# A minibinder against UPF0125 protein SKTS_36600

Target sequence: MIVGVAYAATTRQAWLTVQLPDGATVKDAIERSGVLKQFPEIDLEQQKVGIFSKVCKLDAVLADGDRVEIYRPITCDPKAVRRKAKAEGAESDEAS

Starting binder sequence: QRLSYDDLADLILAELKIFFEENGFGEEGKKAYRKFRRYLRRNRGKNLTPAQIYKAMEKIIKEL

Here is the predicted structure of the unmutated complex.
């Protein structure tokens, strides 16, 4: 099967395709695409991954034509974000 | 080696959604997500760079 692997940063990006055996996982796609070599800053222990904008685990099984995405962590000031969330969402328990 | 504007927008929107979910924003996060999505739609065809898009995203986060 053939899948895509996408990663974007502020100055660089990758859009790679990789051929895999049926039953391959998201981790397999990432490792075989060469994206980790091209972007050594990627750390799969710290970064979320997904398929078509839906977060998934590294062991998720792929389908032909899937696009694996490696999500860059946001580096905004967590204190400013946390302060706002605390004020707004103190009682909130809504799903999604 | 290069993402279309729409693909880049989708990728960055997913990153923003994850950020809000990890920090427990709930409805405020959903509102900010829709605001950023509208921003990306409004600027389609203006050839924004990834740096410009990330900066706009950070501005929306800081306004929360």
């Amino acid at each position: 099967m053939i899948v895509g692997v996408a990663y974007a940063a502020t100055t660089r990006q990758a859009w790679l395709t990789v051929q895999l055996p049926d039953g391959a996982t998201v981790k397999d796609a990432i490792e075989r695409s060469g994206v980790l070599k091209q972007f050594p800053e990627i750390d799969l222990e710290q970064q979320k991954v997904g398929i078509f904008s839906k977060v998934c685990k590294l062991d998720a099984v792929l389908a032909d034509g899937d696009r694996v995405e490696i999500y860059r962590p946001i580096t905004c000031d967590p204190k400013a974000v946390r302060r706002k969330a605390k004020a707004e969402g103190a009682e909130s328990d809504e799903a999604s | 080696q290069r993402l279309s504007y729409d693909d880049l927008a989708d990728l960055i929107l997913a990153e923003l959604k994850i950020f809000f979910e990890e920090n427990g924003f709930g409805e405020e996060g959903k509102k900010a997500y829709r605001k950023f999505r509208r921003y990306l739609r409004r600027n389609r065809g203006k050839n924004l760079t990834p740096a410009q898009i990330y900066k706009a995203m950070e501005k929306i986060i800081k306004e929360l």

All structures and binding effects described here were computed predictions, not laboratory measurements.

## Helices 1 and 3 at the target's strands and loops

The Q1S/P50V variant was predicted to bind more tightly than the starting design. At the binder's N-terminus, Q1 had only grazed the target, whereas S1 formed a main-chain hydrogen bond with target W15. In helix 3, V50 kept proline's contact with target T10 and also reached Q13, while the backbone of binder A51 bonded to that of T10. Either mutation could have been responsible, and both were carried forward in the running best.

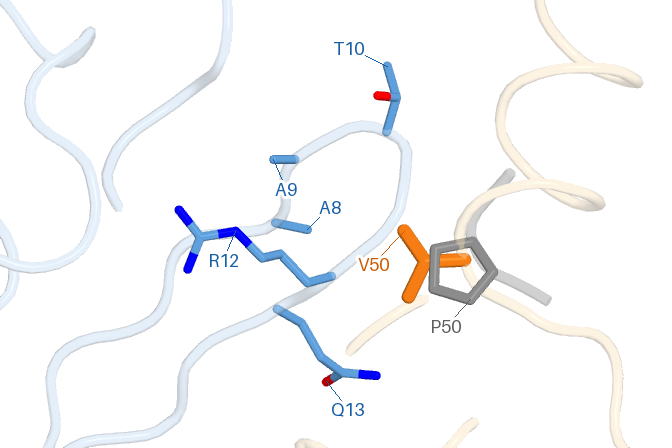
P50V near target T10 and Q13, with the old side chain in gray, the new one in orange and target residues in blue. Throughout, dashed lines are the polar contacts of just the one model drawn; a bond that most other predictions lack is treated as absent in the text.

D10G/L11F, placed in helix 1 of the running best, shifted predicted binding unfavorably. F11 kept leucine's contacts with target Y7, A8, E69 and Y71 and added A6 and I70, and the G10 backbone bonded to target S53. However, binder S1 and L3 lost their hydrogen bonds to target W15 and Q13. The ring may have displaced the helix, or glycine may have loosened it. The pair was dropped.

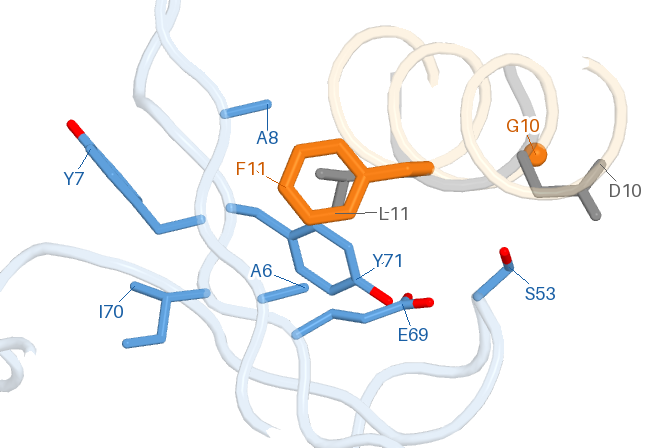
D10G/L11F with target A6, Y7, A8, S53, E69, I70 and Y71.

Modelling Y54R/K62R, both in helix 3, suggested better binding. R54 preserved tyrosine's hydrogen bond to the backbone of target A8 and added one to A9, although it gave up packing against A9 and T10 and sat near the like charge of target R72. Arginine is well suited to bonding neighboring backbone carbonyls, which may have helped. R62 only brushed target C76, where K62 had made no lasting contact. Both mutations were kept.

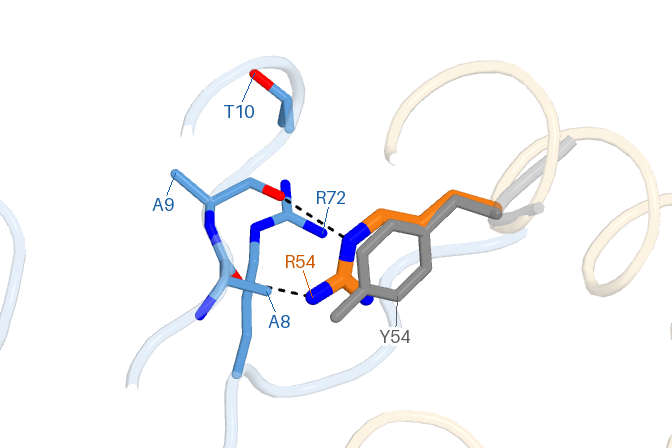
Y54R with target A8, A9, T10 and R72.

E15W/L64E was evaluated next, and the computed call was strongly unfavorable. In helix 1, E15 had rested against target Y71 and R72 and bonded to the R72 backbone, while the binder's terminal L64 had touched and bonded to target K84. The variant could not be placed reliably on the target, so there were no new contacts to interpret, and it was discarded.

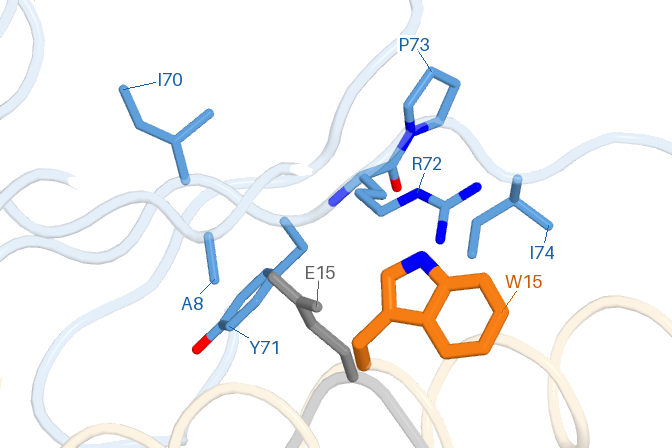
E15W with target Y71, R72, P73 and I74.

## The N-terminal half of helix 1

The D7A/L11V variant was expected to bind more tightly than the running best. A7 gave up aspartate's salt bridge to target R67 but still lay against that residue. V11 retained target E69 and Y71 and let go of Y7 and A8. These losses alone did not explain the gain, though smaller side chains may have let the helix sit more comfortably on the target's strands. Both joined the running best.

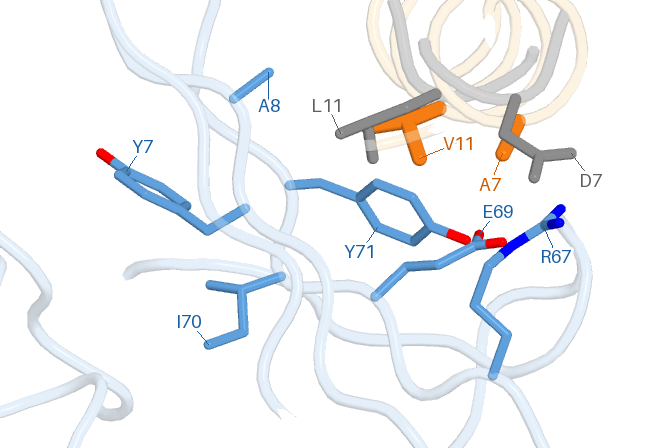
D7A/L11V with target Y7, A8, R67, E69 and Y71.

Adding S4E/I53M shifted predicted binding favorably. S4 had had no stable partner, but the longer E4 lay against target W15. Position 53, in helix 3, stayed off the interface before and after. Binder L8, V11 and I12 picked up target Q13, A6 and A8 respectively, while S1 and L3 lost their backbone hydrogen bonds. This suggested that broader packing along helix 1 could outweigh bonds at its tip. The pair was carried forward.

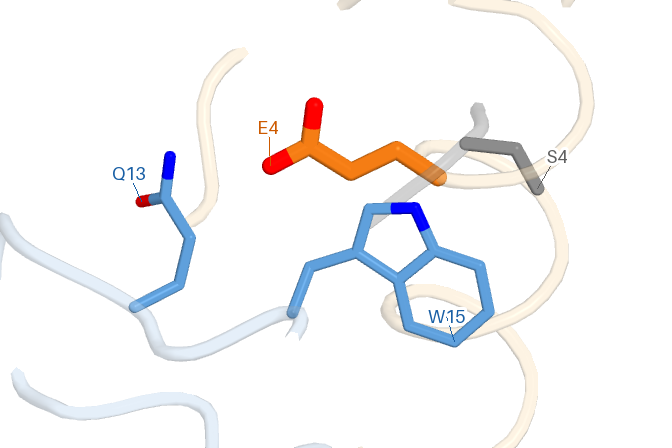
S4E with target Q13 and W15.

Modelling E4S/V50L suggested poorer binding. Returning to serine removed the contact with target W15. In helix 3, V50 had by now nestled among target A8, T11, R12 and Q13, whereas L50 touched A8, T10 and T11. The binder moved, and its A7, V11 and I12 came away from target R67, A6 and A8. The effects of the two mutations could not be separated, and neither was kept.

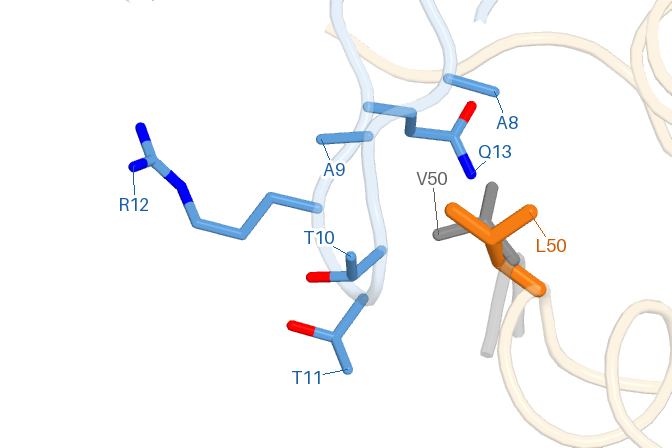
V50L with target residues A8 through Q13.

## Helix 3 at the A8 to Q13 turn, and helix 1 alongside

For A7Q/R54V, the predicted effect on binding was strongly unfavorable. Q7 touched target R67 just as alanine had. V54 lay against target T10 and R72, but its side chain could not replace arginine's hydrogen bonds to the A8 and A9 backbone. The binder shifted, separating its E4 from target W15 and its V11 from A6 and Y71. The missing hydrogen bond donor and the added bulk at position 7 were both plausible causes. The running best stood.

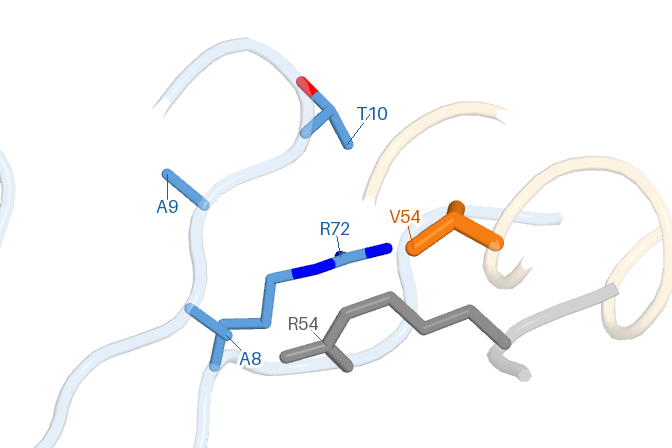
R54V with target A8, A9, T10 and R72.

The E15D/R54Y variant was predicted to bind about as well as the running best. D15 reproduced glutamate's packing against target Y71, R72 and I74, along with its bond to the R72 backbone. Y54 bonded to the backbone of target A8 and to R72, covered A8 through T10, and removed the pairing of like charges. Both replacements appeared to preserve the useful chemistry, although opposing effects could have cancelled. The running best kept E15 and R54.

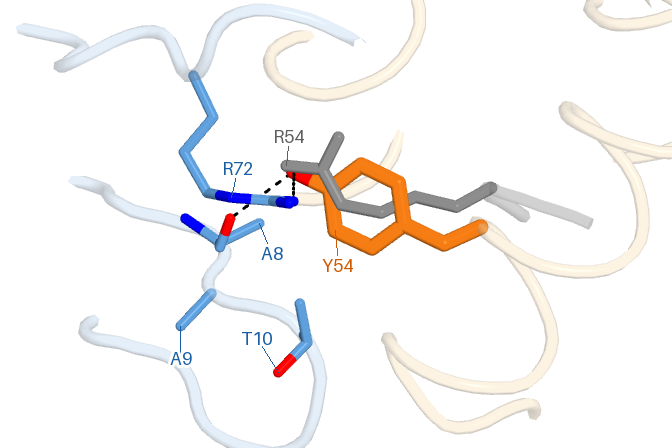
R54Y with target A8, A9, T10 and R72.

E15Y/F19N, introduced into helix 1, shifted predicted binding sharply for the worse. It removed both the acid beside target R72 and the ring that had covered target I74 and P78. No dependable binding arrangement emerged, so any blame on the lost charge or the lost hydrophobic cover remained conjecture. The variant was set aside.

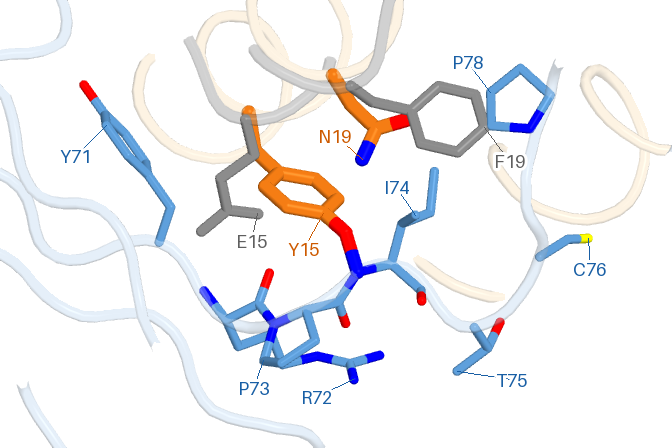
E15Y/F19N with target Y71, R72, I74 and P78.

Modelling F36L/V50L pointed to much poorer binding. Of valine's target partners A8, T11, R12 and Q13, L50 kept only A8, and binder V11 and I12 lost target A6 and A8. Position 36, in helix 2, had no stable target contact with either side chain, but shrinking it may have disturbed the binder's own fold. Leucine at 50 had now appeared in two rejected variants, hinting that it fitted the turn less well than valine.

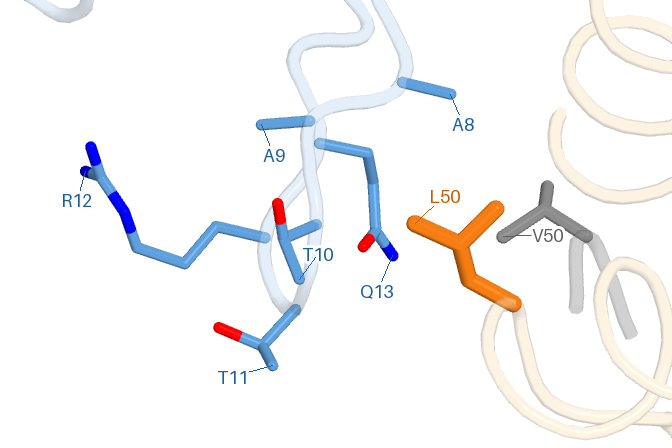
V50L with target A8, T11, R12 and Q13.

## Helix 1 along the target's R67 to P78 stretch

A7V/E15L was evaluated, and the computed verdict was strongly unfavorable. V7 kept target R67 and added W15. L15 still lay against target Y71 and R72, but it lost I74 and had no polar group for the bond to the R72 backbone. Binder L16 also came off I74. Hydrophobic packing at position 15 seemed a poor substitute for the acid, though V7 may have contributed. Neither mutation was retained.

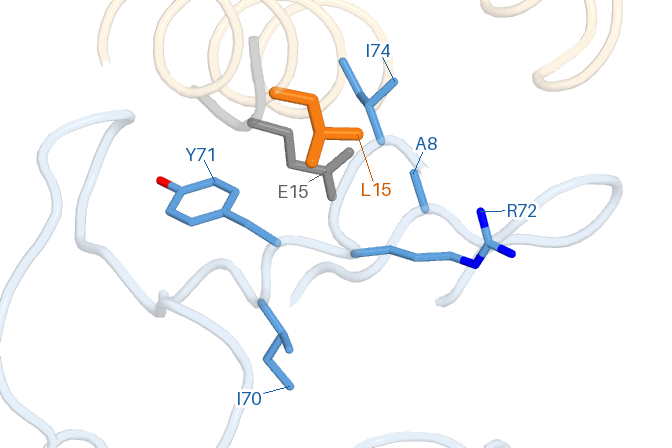
E15L with target Y71, R72 and I74.

The E15R/F25M variant was expected to bind far less tightly than the running best. R15 still bonded to the backbone of target R72 and touched I74, but it no longer packed against Y71 or R72. In the loop after helix 1, F25 had rested on target P78, while M25 only skimmed K84. The binder moved, and its L16 and F19 lost I74 and P78 respectively. Reversing the charge beside R72 may have been costly, and the pair was dropped.

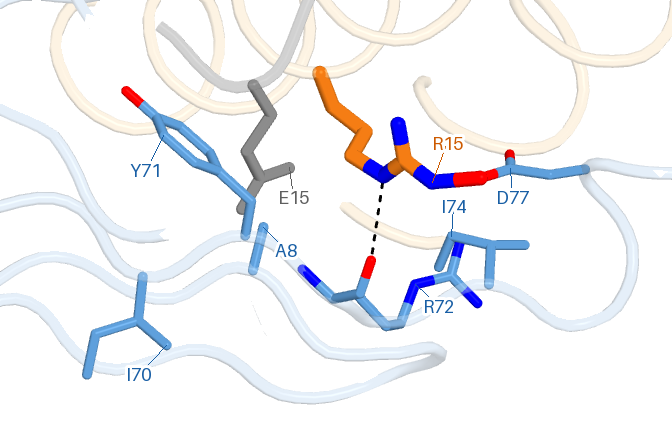
E15R with target Y71, R72, I74 and D77.

Placing A7E/V11K in the running best shifted predicted binding heavily for the worse. E7 formed a salt bridge with target R67, but binder D10 lost its own bridge to that residue. K11 kept valine's partners, added target Y7 and bonded to the I70 backbone, while binder E4 and I12 lost target W15 and A8. Long, charged side chains may have crowded this face or paid too much to shed their water. The running best kept A7 and V11.

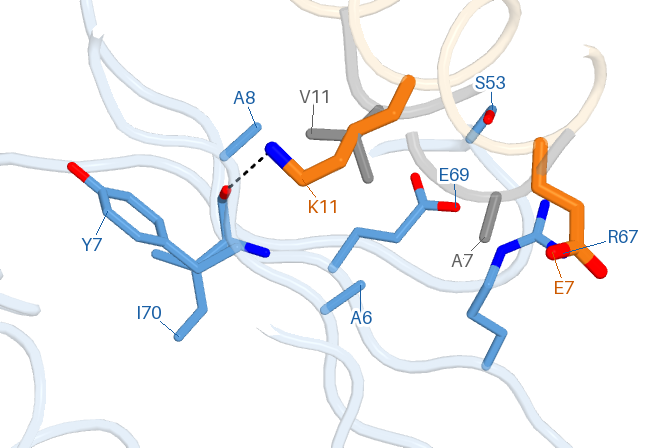
A7E/V11K with target A6, Y7, R67, E69 and I70.

Modelling E15H/F25Y suggested much weaker binding. H15 matched glutamate's contacts with target Y71, R72 and I74, including the backbone hydrogen bond. Y25 lost phenylalanine's hold on target P78, and binder L8 and L16 lost target Q13 and I74. The hydrogen bond alone was apparently not enough, so the negative charge, the P78 contact or both may have mattered. The variant was not kept.

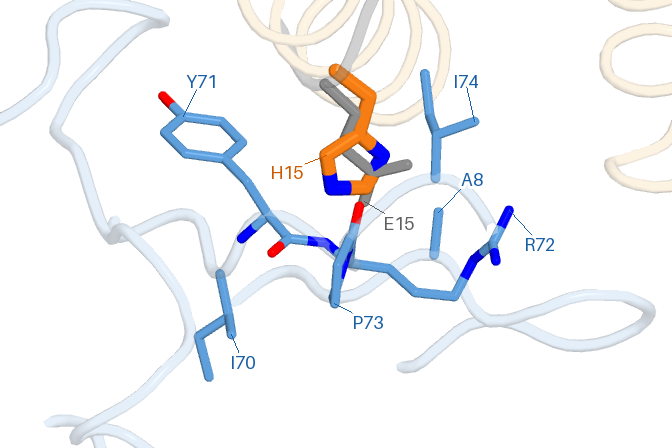
E15H with target Y71, R72, P73 and I74.

For L16V/F19V, the computed call was unfavorable. L16 had rested against target I74, which V16 hardly reached. V19 kept I74 but lost the ring's contact with target P78, and binder I61 also came away from I74. The shorter side chains probably left this hydrophobic patch less well covered, and L16 and F19 stayed.

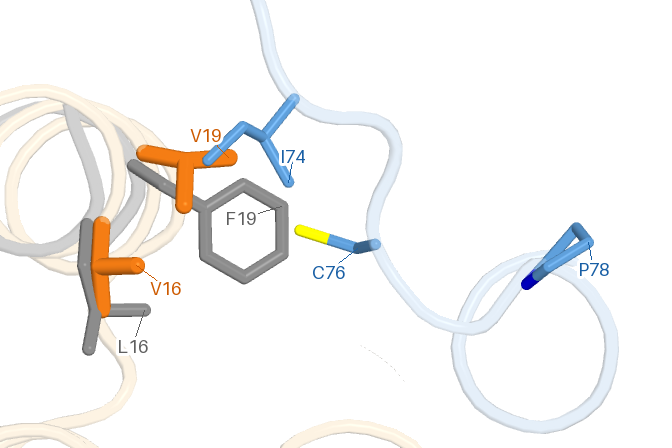
L16V/F19V with target I74, C76 and P78.

The A7Q/E22A variant was predicted to bind much less tightly than the running best. Q7 again touched target R67, while A22, at the far end of helix 1, lost glutamate's salt bridge to target K48. The binder shifted, and its L8, V11 and I12 left target Q13, A6 and A8. Both variants containing Q7 had moved and fared badly, so the lost salt bridge could not take sole blame. The pair was rejected.

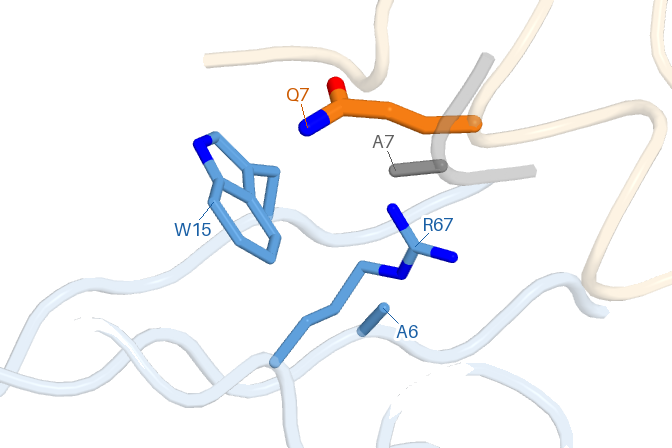
A7Q with target A6, W15 and R67.

V11L/V50P, which restored two starting residues, gave a large unfavorable shift in predicted binding. L11 touched target A6, E69 and Y71 as valine had, but P50 kept only A8 from the target's turn. The binder moved, and its E4, L8 and I12 lost target W15, Q13 and A8. The result agreed with the earlier gains that had brought in each valine, without showing which mattered more. Both valines stayed.

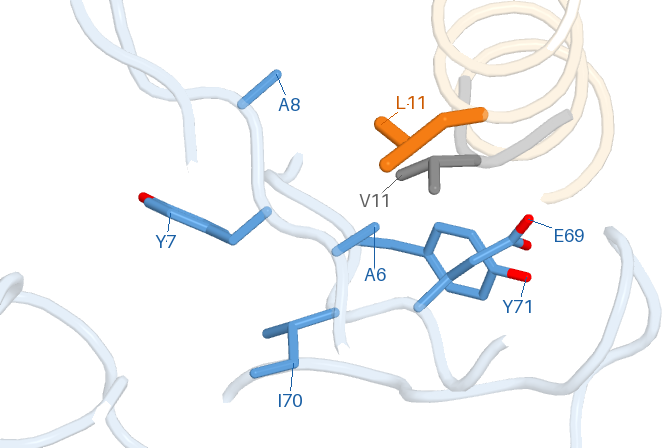
V11L with target A6, Y7, A8, E69 and Y71.

Modelling E4V/E15V indicated far poorer binding. V4 maintained the contact with target W15. V15 touched target Y71 and I74 but lost both the packing and the hydrogen bond at R72. Binder L16 left target I74, and R54 lost its bond to the A8 backbone. Given the other results at position 15, losing that acid was the likelier cause, and the variant was discarded.

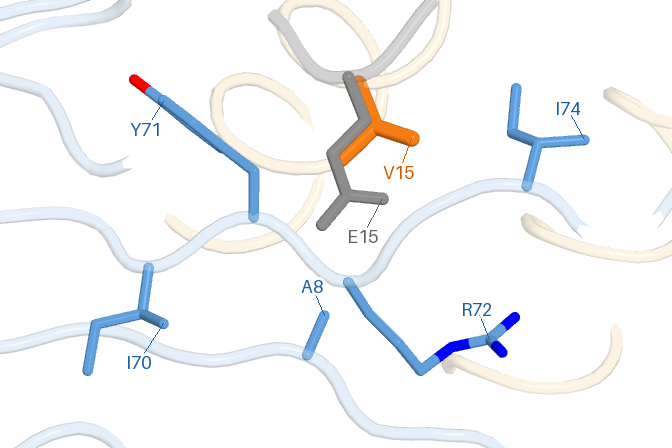
E15V with target A8, Y71, R72 and I74.

## The whole interface

The overall best design was Q1S/S4E/D7A/L11V/P50V/I53M/Y54R/K62R. It was predicted to bind far better than the starting design, and its interface was modelled with confidence.

Final binder sequence: SRLEYDALADVILAELKIFFEENGFGEEGKKAYRKFRRYLRRNRGKNLTVAQMRKAMEKIIREL

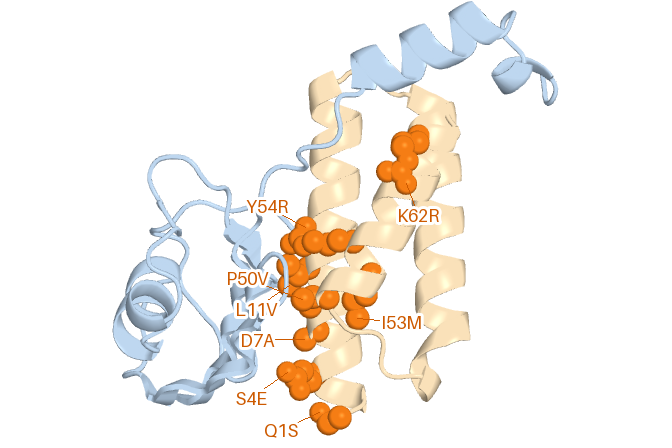
The final complex, with the target in pale blue, the binder in pale orange and side chains that differ from the start as orange spheres.

Because every variant changed two residues, the preferences at single positions are inferences. The predictions most consistently favored an acid at binder position 15, lying against target Y71, R72 and I74 and bonding to the R72 backbone. Glutamate served and aspartate appeared tolerated, whereas every variant with an aromatic, aliphatic or basic residue there fared far worse.

Earlier in helix 1, the predictions favored compact side chains, with A7 against target R67 and V11 against A6, E69 and Y71, along with E4 reaching target W15. Farther along, they favored large hydrophobic residues, with binder L16, F19 and F25 covering the target's I74 and P78 patch, and E22 paired with target K48. In helix 3, they favored valine at 50 in the target's A8 to Q13 turn, and arginine or tyrosine at 54 to donate a hydrogen bond to the A8 backbone.

The predictions argued against enlarging binder positions 7 and 11, trimming 16 and 19, placing leucine or proline at 50, and removing the polar groups at 15, 22 or 54. Extra contacts at a mutated residue were a poor guide on their own, since several variants gained them while losing others along the helix and were predicted to bind worse.